# Mutations in a minibinder against an Enterobacterales addiction module antitoxin

The target was an addiction module antitoxin from Enterobacterales.

Target sequence: MATINARIDDDIKAKADEVLKKIDISHTQAISALYQYIADCGRLPFQISMQVKTPADIQEEIYNQLKSANASLNAIVRNIEENEVLDNLELVTEFNRIHEIHRDVWNRIPLAEDIPPLEALAATMKKCTMIFMEFKHFGYGFTGFRVLPEEYQLFSAAVERFNHQLVAFKPAAPVYLNLHDREGITRSKAECVTLNPTQLEKKEAGNENQ

Starting minibinder: SAIEELMRLEEEAGNDGVARARILAAAILLAKREGKDPKPMVNKFIEYSREHKEELIDLFYSVMNELNQ

Predicted complex (target, then binder):
Amino acid sequence: MATINARIDDDIKAKADEVLKKIDISHTQAISALYQYIADCGRLPFQISMQVKTPADIQEEIYNQLKSANASLNAIVRNIEENEVLDNLELVTEFNRIHEIHRDVWNRIPLAEDIPPLEALAATMKKCTMIFMEFKHFGYGFTGFRVLPEEYQLFSAAVERFNHQLVAFKPAAPVYLNLHDREGITRSKAECVTLNPTQLEKKEAGNENQ
Amino acid sequence: SAIEELMRLEEEAGNDGVARARILAAAILLAKREGKDPKPMVNKFIEYSREHKEELIDLFYSVMNELNQ
Repeated sequence: MATINARIDDDIKAKADEVLKKIDISHTQAISALYQYIADCGRLPFQISMQVKTPADIQEEIYNQLKSANASLNAIVRNIEENEVLDNLELVTEFNRIHEIHRDVWNRIPLAEDIPPLEALAATMKKCTMIFMEFKHFGYGFTGFRVLPEEYQLFSAAVERFNHQLVAFKPAAPVYLNLHDREGITRSKAECVTLNPTQLEKKEAGNENQ
Repeated sequence: SAIEELMRLEEEAGNDGVARARILAAAILLAKREGKDPKPMVNKFIEYSREHKEELIDLFYSVMNELNQ
């Protein structure tokens, strides 16, 4: 029989103890069930914080950030098409947010699964934020400005390339999600990924750029 | 003043547009903290940033973010 020792914040432990008592489950039963799930499925039964992320998890997070940036870029294209004069501060704020997404994504791509398509997506997104720097009538202290037709054509073409690449990209999906459909599917041959301590240690060590 | 020192250094950078932009960025942030009008420096900074987009895109957006606060 192995032992587990952990330090837990006093207030969190007190609240958890109260709930466990209410549902008549001991600490040992709760922890054992968690460990059994991890051993059987090779993953945690819930989303957790940053302690353990797989390359596939990081890829999915990056993909969601790229979708958010893509939505913002398409909204900017629409704003340019619908308005002759654009709000200078609003536009700078939107582009700054998109560029912040690019910087965060770029730094995490080496940790992700399927790196080359993610690099291509991020580079295409960066080009969109770089084109904004060339808008001739943009300047600090102006409340509004016009985007020239040739500037719009360059920007909308860059966003359309990003749209195309993003639609073509398909992030990895967890295998167990494909097993849980509405009909109470029996897992045919696809099981939860099962990790032993050696495999878990090797997987973490194999990611040199964590 | 420290802004006057930075503007002197900016002038001394000559044809090095990247160095000029970096010095202008420092002067802009200092002017904002002191409650002074940064507009002439920001417009000049934007022009240098356009000339050196690859080198200065991160600084460009960093300065713009600070000005929006």

All structures and binding changes described here were predicted by computation, and none was measured.

## Step 1: K39→Y + F60→Y

The binder was altered by K39→Y + F60→Y, which left its predicted grip about as it was. In binder helix 3, Y39 kept the lysine's contact with target Y140 but not with G141. In helix 4, Y60 still lay against target M133 but left F132. The pair appeared tolerated, and the starting design remained the reference.

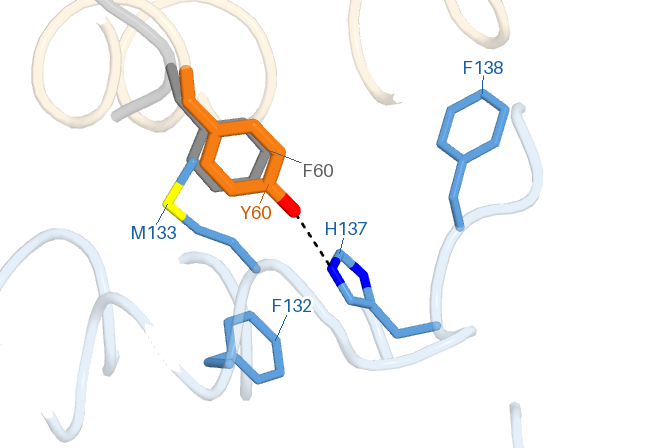
F60→Y near target F132, M133, H137 and F138, with the old side chain in gray, the new one in orange and target residues in blue. In every panel, a dashed line is a polar contact in that particular model; the text follows the consensus of the predictions, so the two can differ.

## Step 2: D58→S + Y61→T

The D58→S + Y61→T variant was predicted to bind far worse than the reference, and it could not be placed reliably on the target. In helix 4, D58 had hydrogen-bonded to target H99. Binder Y61 had rested against target F95, N96, H99, T129 and F132 and hydrogen-bonded to the T129 backbone. Threonine is too short to fill that space, a plausible cause, although neither mutation was tested alone.

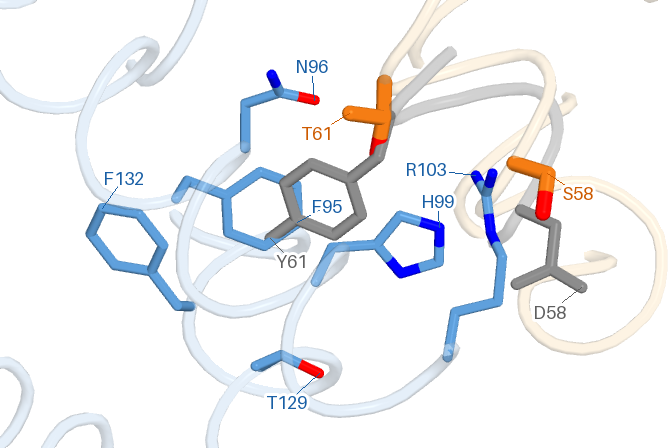
Y61→T and D58→S near target F95, N96, H99, R103, T129 and F132.

## Step 3: K53→R + D58→E

Set against the reference, K53→R + D58→E was a far weaker binder in the model and had no dependable pose. Binder K53, in helix 4, had lain along target M130, M133 and E134, forming a salt bridge with E134. Both mutations preserved charge, so side-chain length and shape may have mattered at one or both positions.

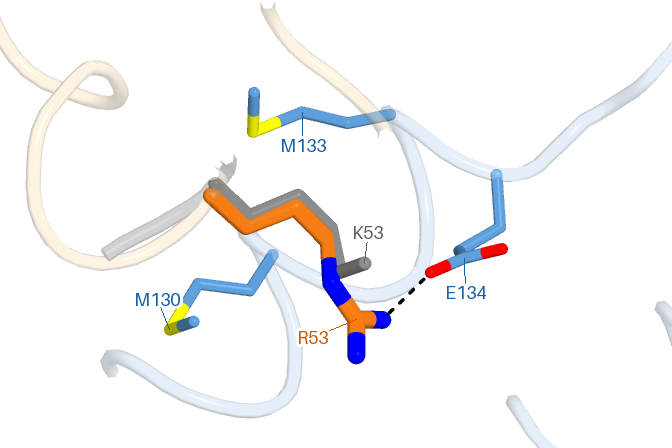
K53→R near target M130, M133 and E134.

## Step 4: K39→A + I57→Y

Introducing K39→A + I57→Y tightened the binder's predicted grip. A39 retained contact with target Y140 and gave up G141. In helix 4, I57 had touched target H99, K126, M130 and M133. Y57 exchanged M133 for T129, to which it also hydrogen-bonded, while binder K53 lost touch with target M130. A ring bearing a polar group may suit this partly polar patch, but the mutations were not separated. Both were carried forward in the new reference.

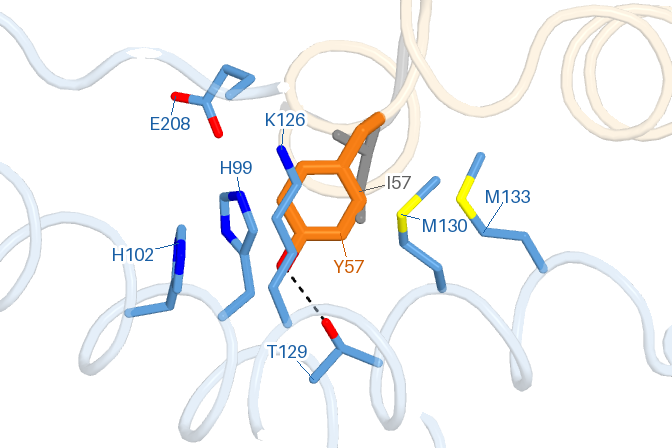
I57→Y near target H99, H102, K126, T129, M130, M133 and E208.

## Step 5: A39→V + M64→Y

The predicted binding of A39→V + M64→Y was far worse than that of the reference. V39 still touched target Y140, but position 64 in helix 4, whose methionine had by now settled against target F138, switched to V92. Binder N43, R50 and N68 lost their respective hydrogen bonds to the target's Y140 backbone, F138 backbone and T93, although N68 gained contact with L89. The added bulk may have unsettled both helices.

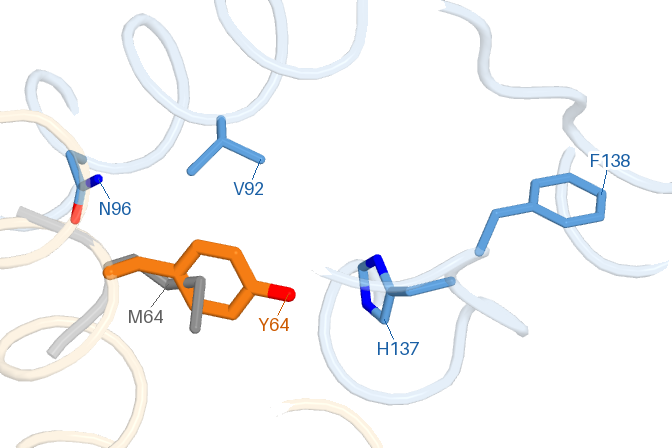
M64→Y near target V92, N96, H137 and F138.

## Step 6: D58→N

The D58→N variant was computed to bind about as well as the reference and was not retained. Asparagine kept the hydrogen bond to target H99, suggesting that this contact did not need a negative charge.

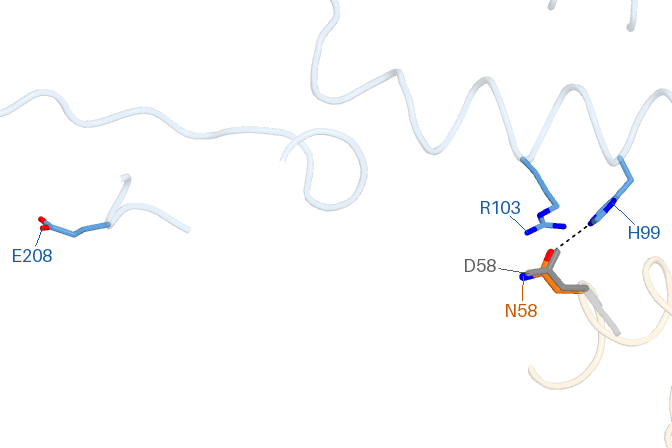
D58→N near target H99, R103 and E208.

## Step 7: P38→L

With P38→L in helix 3, the modelled grip was essentially unchanged, and the reference stood. Leucine met target Y140 as proline had, while binder A39 lost contact with that residue. The larger side chain found no new partner.

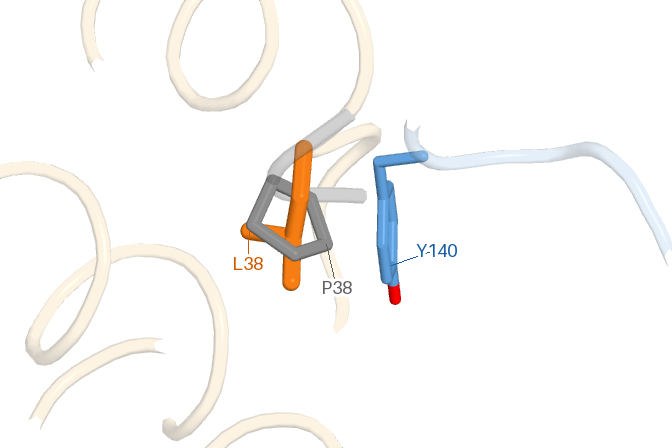
P38→L beside target Y140.

## Step 8: E54→P + N65→F

Compared with the reference, E54→P + N65→F had far worse predicted binding. Both positions lay in helix 4. E54 had rested on target M130, which proline only grazed, whereas F65 made fuller contact with target N96 than asparagine had. Binder R50 lost its hydrogen bond to the target F138 backbone. Proline lacks a backbone NH and may have distorted the helix, but its share of the loss was not isolated.

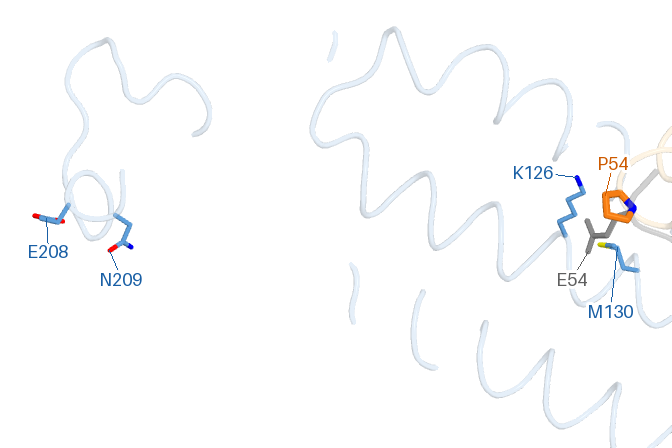
E54→P near target K126, M130, E208 and N209.

## Step 9: R50→I + F60→Q

The R50→I + F60→Q variant was a far weaker predicted binder than the reference, with no trustworthy placement. In helix 3, R50 had hydrogen-bonded to the backbone of target M133, F135 and F138 and touched E134 and K136. An isoleucine side chain cannot make such bonds. Glutamine, meanwhile, replaced a ring that had covered target F132 and M133 with a polar group. Either loss could have been responsible.

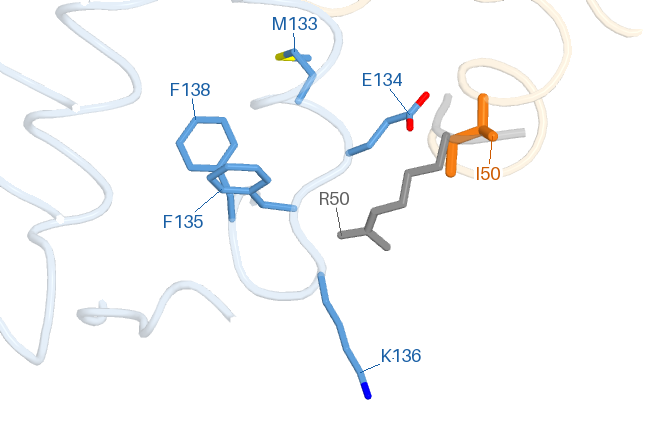
R50→I near target M133, E134, F135, K136 and F138.

## Step 10: P38→M

The mutation P38→M left the predicted grip much as it was and was not adopted. Methionine, like proline and leucine, contacted only target Y140, suggesting that this position accepted varied nonpolar side chains without benefiting from their size.

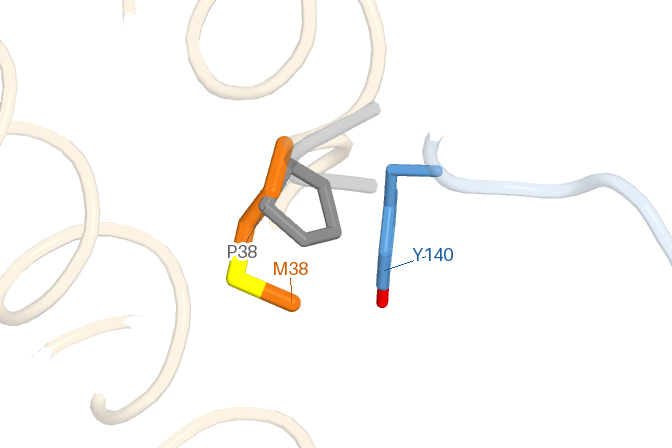
P38→M beside target Y140.

## Step 11: A39→R + Y61→F

Binding of A39→R + Y61→F was predicted to be worse than that of the reference. F61 preserved the tyrosine's packing but, lacking a hydroxyl, lost the hydrogen bond to the target T129 backbone. Position 39 moved from target Y140 to F142. Binder P38 and L67 also left Y140, and R50 lost its bond to the target F138 backbone. New packing by binder N43, K53 and N65 apparently did not compensate. Either mutation could have contributed.

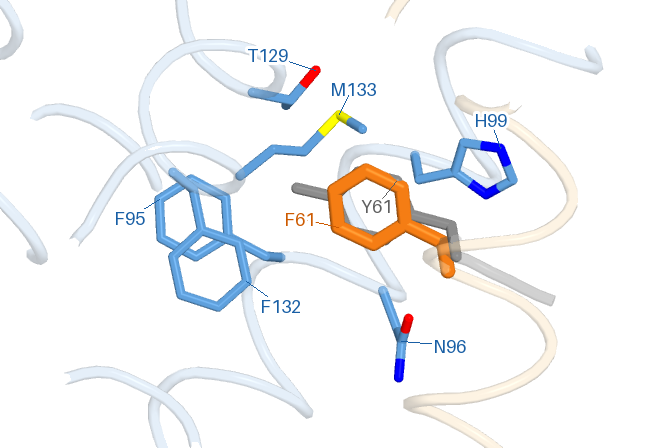
Y61→F near target F95, N96, H99, T129, F132 and M133.

## Step 12: M64→Y

On its own, M64→Y gave a weaker predicted binder than the reference. Tyrosine kept the methionine's contact with target F138 and added V92, while binder N68 lost its hydrogen bond to target T93. The rigid ring may have fitted less well than flexible methionine. The decline was smaller than in step 5, suggesting that A39→V had added to that loss.

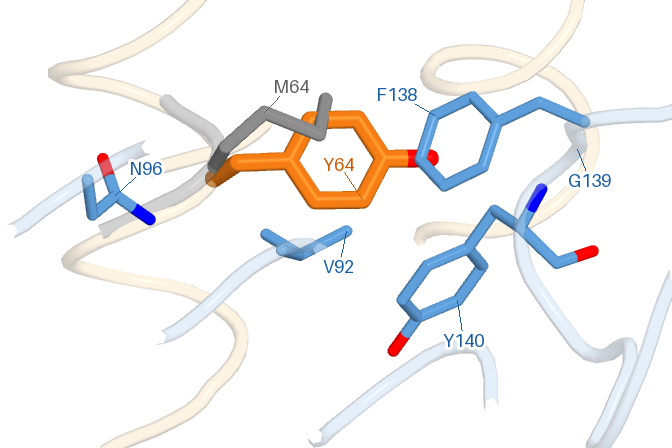
M64→Y near target V92, N96, F138, G139 and Y140.

## Step 13: Y57→H

Altering the binder by Y57→H kept its predicted grip about the same, and tyrosine was retained. Histidine preserved the hydrogen bond to target T129 and the packing on K126 and M130, gaining M133 but losing packing on H99 and T129. Either polar ring therefore seemed adequate. Binder N43 gained packing on target Y140, and N68 again lost its bond to target T93, so that bond alone was unlikely to explain step 12.

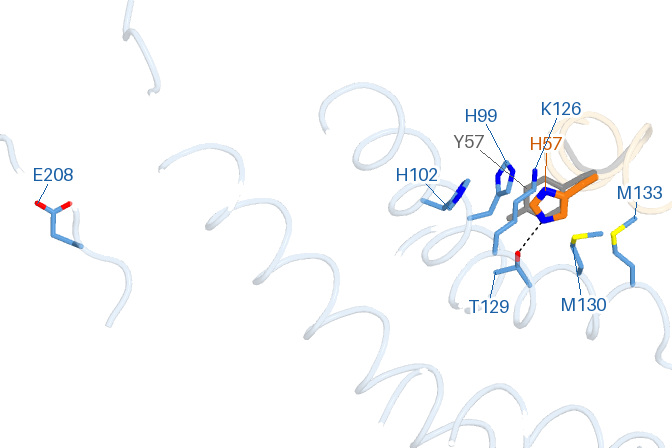
Y57→H near target H99, H102, K126, T129, M130, M133 and E208.

## Step 14: V42→A

The V42→A variant was predicted to bind better than the reference and replaced it. In helix 3, alanine still touched target Y140, as valine had. Binder N43, I46 and K53 gained packing on target Y140, G139 and M130, respectively, although R50 lost its hydrogen bond to the target M133 backbone. The smaller side chain may have let the target loop sit closer, and alanine also favors a helix more than valine does.

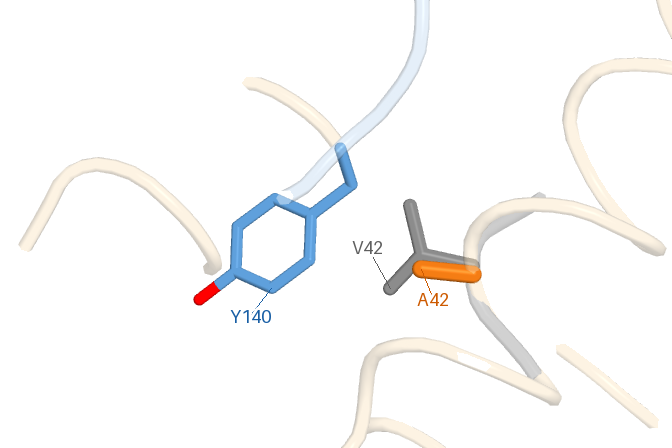
V42→A beside target Y140.

## Step 15: K53→F + F60→V

Relative to the reference, K53→F + F60→V was a far weaker binder by prediction, and its position on the target was uncertain. Phenylalanine could not reproduce the lysine's salt bridge with target E134, and valine offered less surface than the ring that had covered target F132 and M133. Their separate effects were unresolved.

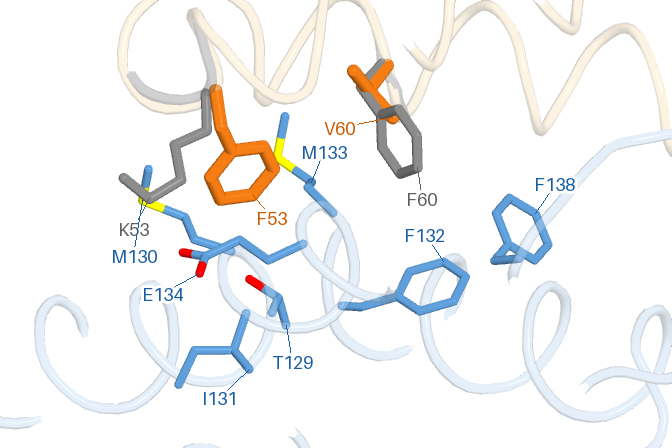
K53→F and F60→V, with the variant laid onto the earlier design's pose, near target T129, M130, I131, F132, M133, E134 and F138.

## Step 16: P38→F + N43→I

The pair P38→F + N43→I greatly loosened the predicted grip. F38 still met target Y140. In helix 3, N43 had packed on Y140 and hydrogen-bonded to its backbone, whereas isoleucine made no consistent contact. Binder I46, R50 and F60 lost packing on target F138, K136 and F132, respectively, although F60 picked up F138. Binder R50 also regained its bond to the target M133 backbone, and binder E54 formed a salt bridge with target K126. Since position 38 had tolerated leucine and methionine, loss of the asparagine was the likelier cause, though this was not tested alone.

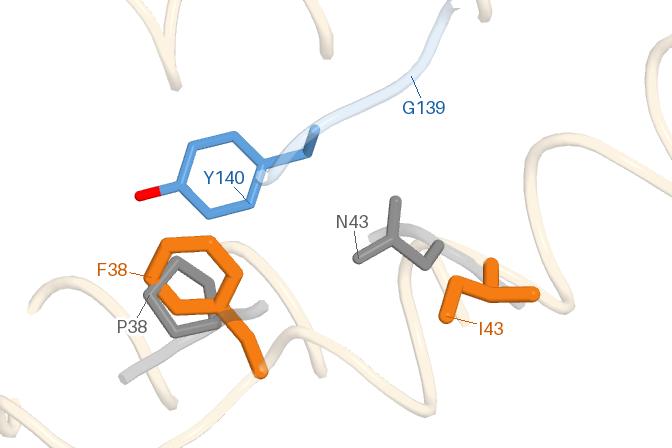
P38→F and N43→I near target G139 and Y140.

## The final design

The best design overall came from step 14 and carried K39→A + V42→A + I57→Y. It was predicted to bind far better than the starting design, and its interface was modelled with confidence.

Final sequence: SAIEELMRLEEEAGNDGVARARILAAAILLAKREGKDPAPMANKFIEYSREHKEELYDLFYSVMNELNQ

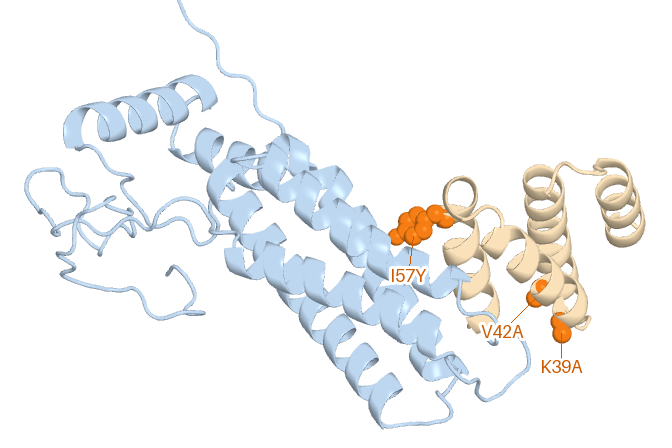
The whole final complex, with the target in pale blue, the binder in pale orange and side chains that differ from the start as orange spheres.

## What the predictions favored on this target

Against the target's helices, the predictions favored aromatic side chains on binder helix 4: a tyrosine at 61 and a polar ring, tyrosine or histidine, at 57, each hydrogen-bonding to target T129, with phenylalanine or possibly tyrosine at 60 over target M133. Around these, the best design kept K53 paired with target E134, aspartate at 58 bonded to target H99 (asparagine served about equally), and flexible M64 on target F138.

Against the target loop from F135 to Y140, the predictions favored backbone hydrogen bonds from binder R50 and N43, nonpolar packing from I46, and small side chains facing target Y140. Alanine at 42 was the only gain isolated to a single mutation, while alanine at 39 arrived with Y57. Leucine or methionine at 38 added nothing.

Tyrosine at 64 was disfavored even alone. The other warnings came from paired mutations and were less certain: they argued against proline at 54, against removing the ring at 60 or 61 or the hydroxyl at 61, against nonpolar replacements for N43, R50 or K53, and against assuming that preserving charge at 53 and 58 was enough.